Scientist: A tryptophan lies on a strand in this binding site, which also holds several phenylalanines and arginines. The target is RNA 2',3'-cyclic phosphodiesterase from Actinophytocola: MVRLFSALELPAAVHAELDQRLRALRAADPDLDSGLVWTPPDRWHITLGFYGDREHADRRGAWFRRQASGLPTARLRLRGAGRFPGVLWIGVNPMDARDVASLHTMAGALNADTNADRYAFAAHVTVARWRRGASGSDLAIRAVHALSDFVGSWWPVGEIVLFRSDQAESGAAPVYTPLDRVPLASKNG

The starting design is a helical minibinder of 66 residues: SDYYEFEKMEFLLMNAMNALATGKISEEEFYEIIREILSDFGVDPDEYDFDEDLQDIYNLLFGDNQ

The two are predicted to dock like this:
Amino acid sequence: MVRLFSALELPAAVHAELDQRLRALRAADPDLDSGLVWTPPDRWHITLGFYGDREHADRRGAWFRRQASGLPTARLRLRGAGRFPGVLWIGVNPMDARDVASLHTMAGALNADTNADRYAFAAHVTVARWRRGASGSDLAIRAVHALSDFVGSWWPVGEIVLFRSDQAESGAAPVYTPLDRVPLASKNG
Amino acid sequence: SDYYEFEKMEFLLMNAMNALATGKISEEEFYEIIREILSDFGVDPDEYDFDEDLQDIYNLLFGDNQ
């Protein structure tokens, strides 16, 4: 039994832009730094789909490669921040209508169990969490305001990655192991 | 403590929020879906301050001064 998800990674330059901005924010605001549980930078990603813990790795891996093959690339940027209960996230913008369509096609192909009538894919990068009942909600509001002018560089996504998520028992953070990488197709879009 | 399950819950909550923001579902449907998701993951929705958190997200997505 394995835990699998598919995602887009941040390229090194974009990753560095976000890392520099969040380090500066946390250095300038010690209460914010200590009051939220910050996602380690090597765990940042844009999730496309979750496949549960009942997956047979070989079958889901083959399905993933079929679904991801031939999908179109999209041009994306990181933009601003938002919050949801327990979560602080960075927004993801597609550049134009073709990039919106490409992103929706990726999400639809890789998230077959979602009821399309009740959900609409929202690309984002989770960067911090907090426990309910703490002052985390107030801290997250402050972080959203501080990040409202953050704009990352545009990038064309190059591939979709299938990850295995392994829970660490020795106090270390969970480990994401890439199992497959499927290149995205370039086209006039 | 299950990091994978929390990420899965967040994925569903974010997609429901976007369904509201794009007009695919009504506010009433949104609250029903959110409560269903939280319950499915063992989170008591009545112990959560939905209105404050959701109002800020709603203003970010639909407000004029974002």

Colleague: Every structure and binding effect here comes from computation rather than measurement. Each variant is compared with the template, meaning the best design so far.

Scientist: Would Met14Gln+Ala19Phe strengthen how the binder grips the target?

Colleague: No, the predicted grip is far weaker. Both positions lie on the binder's first helix, where Met14 nestles against the target's Trp89, Ala122 and His124, and Ala19 meets its Tyr119. The variant cannot be placed reliably, so its contacts are unknown. A polar amide may suit that largely hydrophobic patch poorly, or the new ring may lack room.

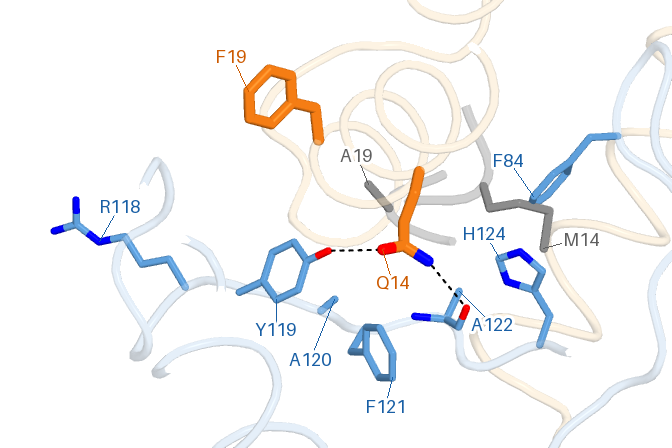
Met14Gln+Ala19Phe, with old side chains gray, new ones orange, and target residues including Phe84, Tyr119, Ala122 and His124 blue. Only one of the repeated predictions is pictured each time, with dashes for its possible hydrogen bonds; the description keeps to bonds found in a majority of the models.

Scientist: Would you expect Asp53Ala+Asp56Pro to destabilise the complex?

Colleague: No, predicted stability stays about the same. Both aspartates, on the binder's third helix, form salt bridges with target Arg83. Afterwards Ala53 only grazes the target's Arg83 and Phe84, while Pro56 rests on its Gly82 and Trp89. New packing may offset the lost charge pairs, and the template stays.

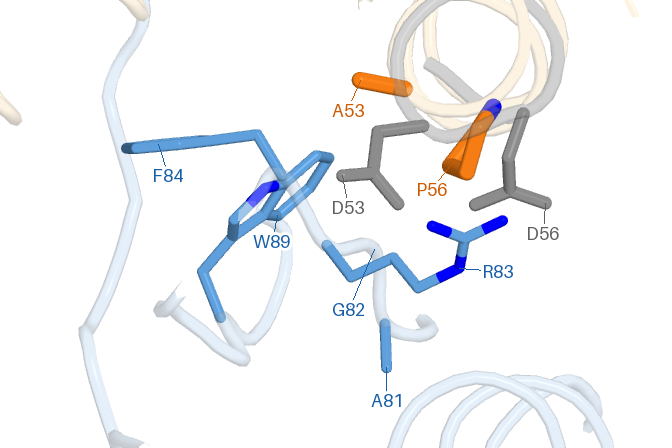
Asp53Ala+Asp56Pro near target Gly82, Arg83, Phe84 and Trp89, with the old binder laid onto the new pose.

Scientist: How does Met14Asp+Tyr48Ile stack up against the template on binding?

Colleague: Far behind it in the predictions. In the template, the binder's loop residue Tyr48 leans on target Pro85 and Arg132, and Met14 covers the patch around target Trp89. No dependable arrangement emerges for the variant. Burying a charge is costly, and both polar replacements of Met14 accompany large losses, so I suspect that position, although neither variant isolates it.

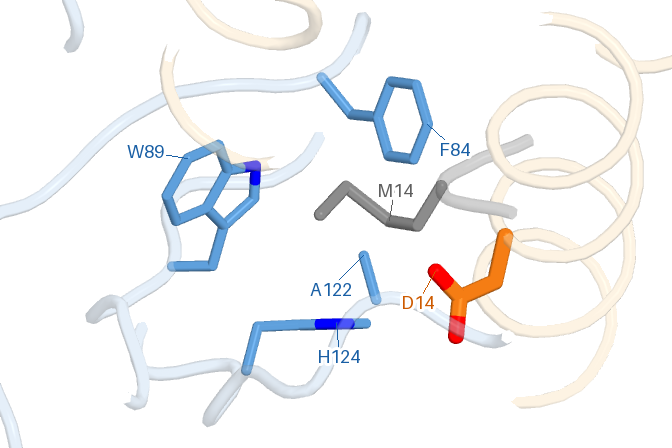
Met14Asp with target Phe84, Trp89, Ala122 and His124.

Scientist: How would Leu12Asn+Ile25His change the interaction with the target?

Colleague: It is predicted to weaken it. Leu12, on the binder's first helix, lies against target Tyr119, which asparagine hardly reaches. In the binder's loop, His25 keeps isoleucine's contact with target Arg118 and adds a hydrogen bond to its backbone. Lost hydrophobic cover on the tyrosine may outweigh that bond, though binder Asp56 also loses its salt bridge to target Arg83.

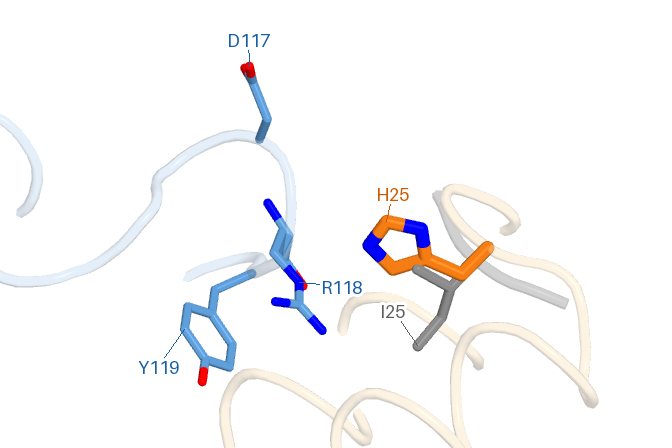
Ile25His with target Asp117, Arg118 and Tyr119.

Scientist: Would Ala19Ile tighten the binder's hold?

Colleague: No, it loosens the modelled hold. Alanine touches only target Tyr119, whereas isoleucine also reaches Arg118 and Ala120. However, binder Lys24 loses its hydrogen bond to the Tyr119 backbone, and binder Ile25 leaves Arg118. The branched side chain seems to gain contact at its neighbours' expense.

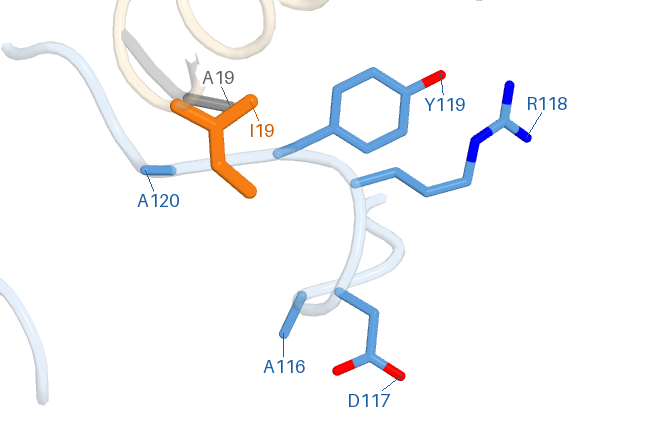
Ala19Ile beside the target stretch from Ala116 to Ala120.

Scientist: Would you expect Asn15Asp to destabilise the complex?

Colleague: Yes, the computed destabilisation is large. Asn15, on the binder's first helix, fits against target Tyr119, Ala120 and Phe121, with hydrogen bonds to the backbones of Ala120 and Ala122. Aspartate keeps no lasting contact, and the binder shifts. Although similar in shape, its side chain is charged and cannot donate a hydrogen bond, probably a poor match for backbone carbonyls.

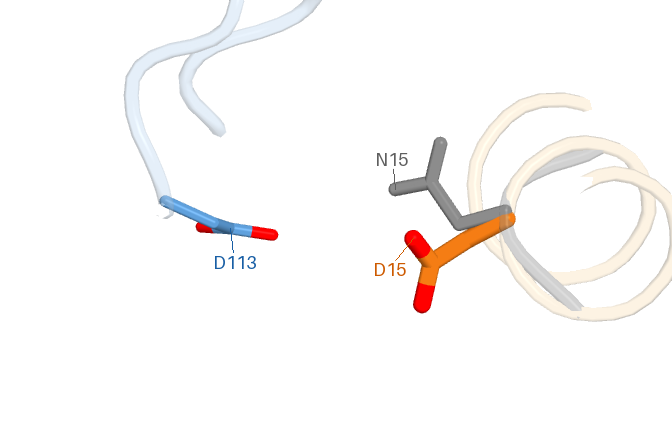
Asn15Asp with target Asp113, the old binder superimposed on the new pose.

Scientist: How does the binder's Asp53Ser variant compare with the template?

Colleague: Ahead of it on predicted binding, so it becomes the template. Aspartate pairs with the charge of target Arg83 and touches Pro85, while serine hydrogen-bonds to the Arg83 backbone. Nearby, binder Phe50 gains contact with target Phe84, and binder Glu52 with Arg83. The small hydroxyl may let the third helix settle along this strand through a bond that alanine's side chain cannot make.

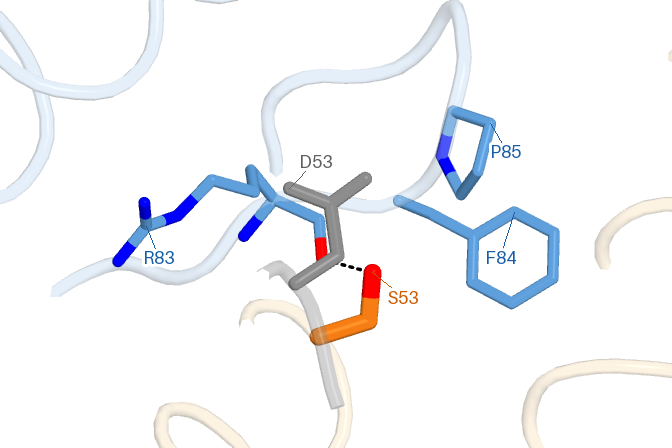
Asp53Ser with target Arg83, Phe84 and Pro85, the old binder overlaid on the new pose.

Scientist: What would Ile33Asp do to the interaction?

Colleague: It likely wouldn't change it, by the prediction. Ile33, on the binder's second helix, sits against target Arg118 and Tyr119, and aspartate substitutes a salt bridge to Arg118. Binder Asn15 and Lys24 lose hydrogen bonds to that target loop, so gains and losses may cancel. Isoleucine stays.

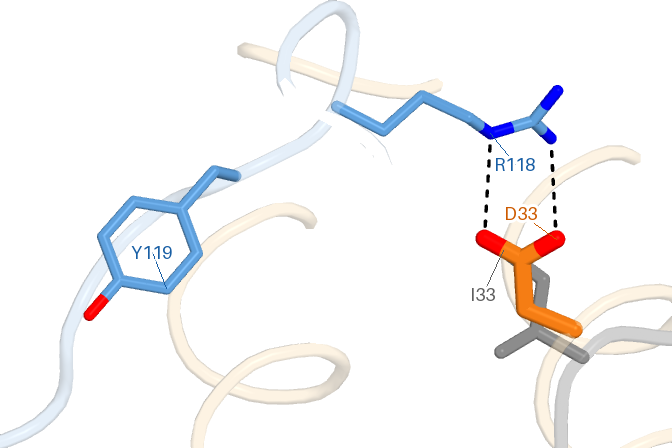
Ile33Asp with target Arg118 and Tyr119.

Scientist: Would Phe6Trp+Glu10Thr strengthen the grip?

Colleague: No, predicted binding stays roughly where it is. On the binder's first helix, Trp6 keeps phenylalanine's contact with target Arg129 and adds Gly86 and Val87. Binder Glu10 touches Val87, hydrogen-bonds to target His124 and Thr126, and pairs with Arg129, whereas Thr10 simply meets target Phe84. Either that polar network is worth little overall or the tryptophan compensates. Neither mutation is kept.

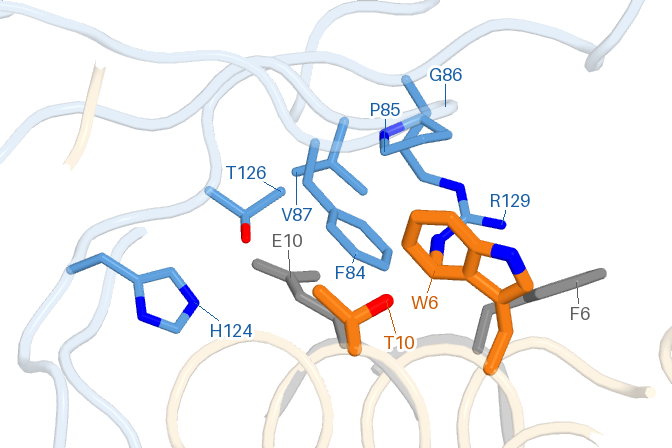
Phe6Trp+Glu10Thr with target Phe84, Gly86, Val87, His124, Thr126 and Arg129.

Scientist: Is Glu5Arg likely to destabilise the complex?

Colleague: No, computed stability is about the same. Glu5, on the binder's first helix, sits near the like charge of the target's Asp53. Arginine removes that repulsion but finds no steady partner, suggesting that this position contributes little.

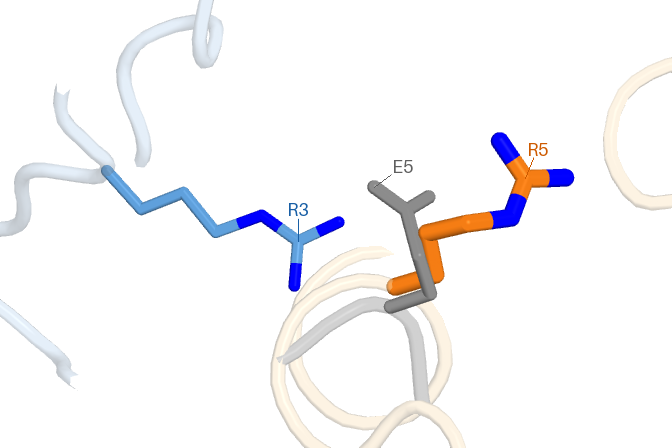
Glu5Arg with target Arg3.

Scientist: How does Ala19Ile stack up now that the template carries Ser53?

Colleague: Far behind it, as modelled. Isoleucine exchanges alanine's contact with target Tyr119 for one with Ala120. Binder Lys24 loses its hydrogen bonds to the target backbone at Ala116 and Tyr119, and binder Asn15 loses its backbone bond to Ala120. On both templates, extra bulk here appears to disturb the fit against this loop.

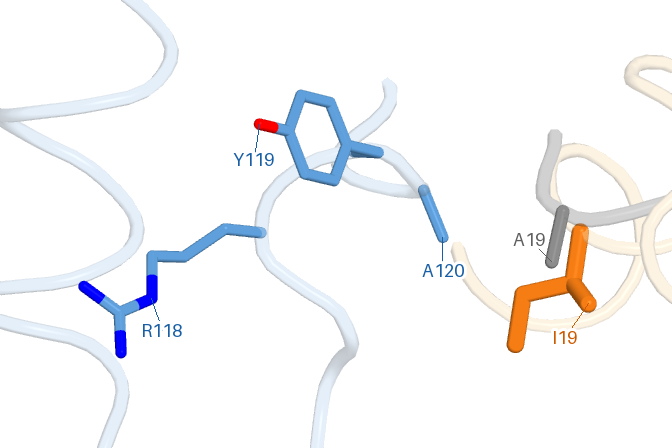
Ala19Ile with target Arg118, Tyr119 and Ala120.

Scientist: How would Asn18Ala+Asp56Val change the interaction?

Colleague: It is predicted to strengthen it, and both mutations join the template. On the binder's first helix, Ala18 gives up asparagine's hydrogen bonds to the target backbone but lies against Ala120, Phe121 and Ala122. Binder Val56 drops aspartate's bonds to target Arg83 and stays on Trp89. Nonpolar side chains may suit these surfaces better, but the whole binder shifts, and neither mutation can take the credit alone.

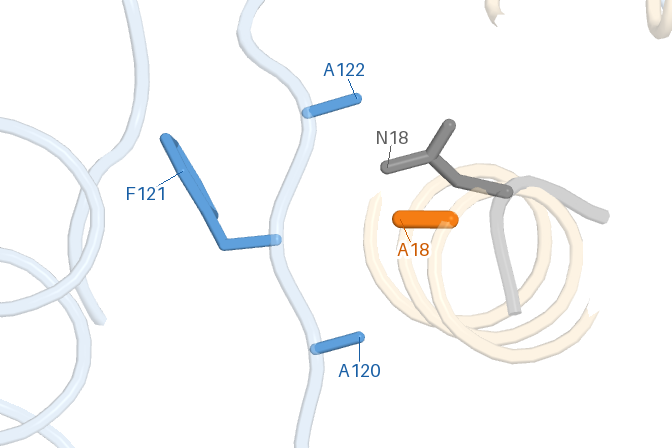
Asn18Ala with target Ala120, Phe121 and Ala122.

Scientist: Would Tyr3Glu give the binder a firmer grip?

Colleague: No, expected binding hardly moves. Tyr3, near the start of the binder's first helix, rests on target Arg129, Ala173 and Pro174. Glutamate keeps the proline contact and forms salt bridges with target Arg43 and Arg129. Charge pairing apparently replaces ring packing at about equal value.

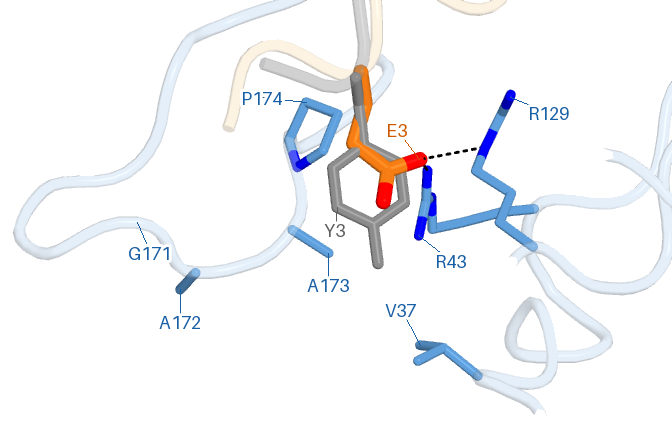
Tyr3Glu with target Arg43, Arg129, Ala173 and Pro174.

Scientist: Would you expect Tyr3Phe to make the complex less stable?

Colleague: No, modelled stability stays much the same. Without its hydroxyl, the ring leaves target Arg129 and lies along Ala172, Ala173 and Pro174. The position seems tolerant, and the template keeps tyrosine.

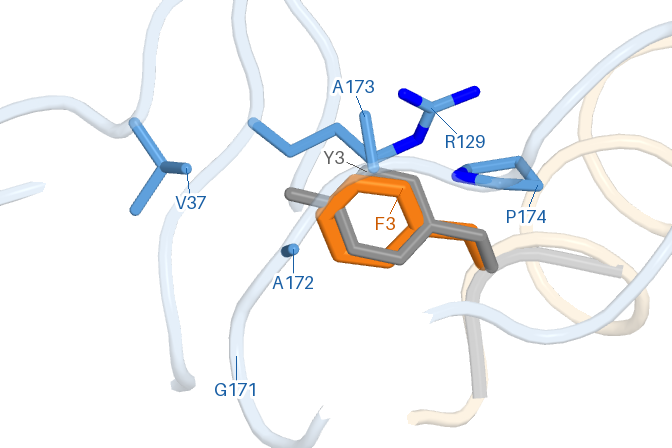
Tyr3Phe with target Arg129, Ala172, Ala173 and Pro174.

Scientist: Where does Tyr48Phe stand against the template?

Colleague: Roughly level in predicted binding. In this template, binder Tyr48 touches target Pro85, while phenylalanine spreads across Arg83, Phe84 and Pro85. The contacts don't explain why broader packing brings no gain, and tyrosine stays.

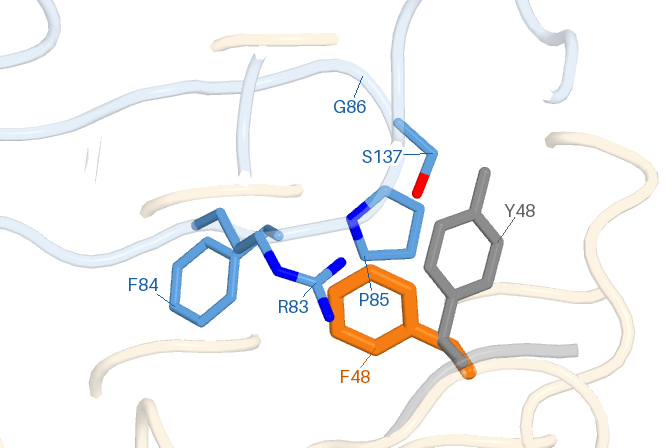
Tyr48Phe with target Arg83, Phe84 and Pro85.

Scientist: How would Ile25Trp+Asn65Tyr affect the interaction?

Colleague: It is expected to leave it about the same. Binder Trp25 keeps isoleucine's contact with target Arg118, bonds to its backbone and reaches Tyr119. Near the binder's end, Asn65 just brushes target Asn93, whereas tyrosine meets Asp96. These additions may be too exposed to matter, and neither is carried forward.

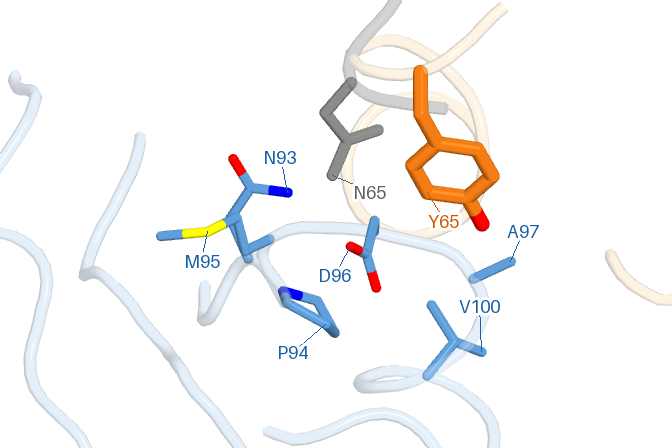
Asn65Tyr with target residues including Asn93, Pro94 and Asp96.

Scientist: Would Glu10Ala strengthen how the binder grips the target?

Colleague: Yes, it strengthens predicted binding and enters the template. Glutamate's bonds to target His124, Thr126 and Arg129 disappear, and alanine tucks against target Phe84 and Val87. Binder Phe6 gains contact with target Gly86 and Val87, and binder Glu7 now hydrogen-bonds to Thr126. Stripping water from Glu10 may cost more than its bonds repay. Threonine also removes the charge, without a gain, but it is bulkier and comes paired with Phe6Trp.

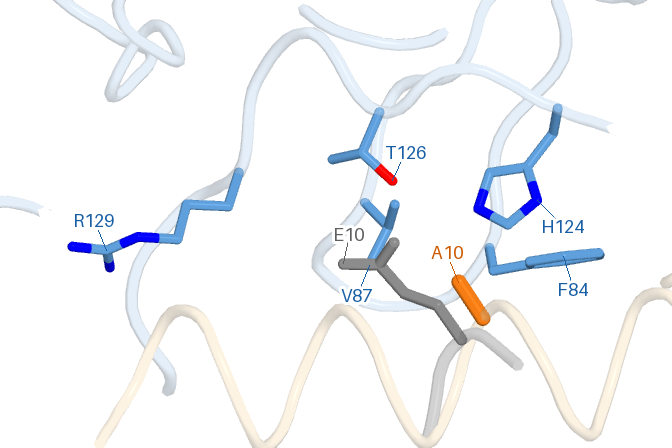
Glu10Ala with target Phe84, Val87, His124, Thr126 and Arg129.

Scientist: Which design comes out best overall?

Colleague: The one carrying Glu10Ala+Asn18Ala+Asp53Ser+Asp56Val, predicted to bind far better than the start, with a confidently modelled interface: SDYYEFEKMAFLLMNAMAALATGKISEEEFYEIIREILSDFGVDPDEYDFDESLQVIYNLLFGDNQ

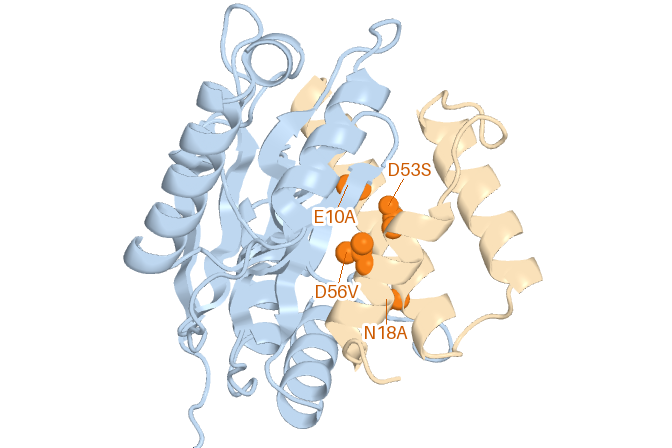
The whole final complex, with the target pale blue, the binder pale orange, and side chains that differ from the start as orange spheres.

Scientist: So what does this target want from a binder?

Colleague: The predictions favor a largely nonpolar face on the first helix. Binder Phe11 lies across the target strand from Thr47 to Phe50, though no variant probes it. Binder Ala10, Leu13, Met14 and Met17 gather around target Phe84, with Met14 also reaching Trp89. Against the target loop from Ala120 to Ala122, they favor a neutral amide at binder position 15. On the third helix, they favor serine at 53, bonded to the backbone of target Arg83, and valine at 56 against target Trp89, the latter supported only together with alanine at 18.

They argue against aspartate at binder position 15 and added bulk at 19, and, less certainly because those mutations come in pairs, against polar residues at 12 and 14. Positions 3, 5 and 33 tolerate changes in charge, but extra salt bridges to the target's arginines bring no predicted gain. What the predictions favor most is a close fit of small, uncharged side chains around the binder's larger hydrophobic ones.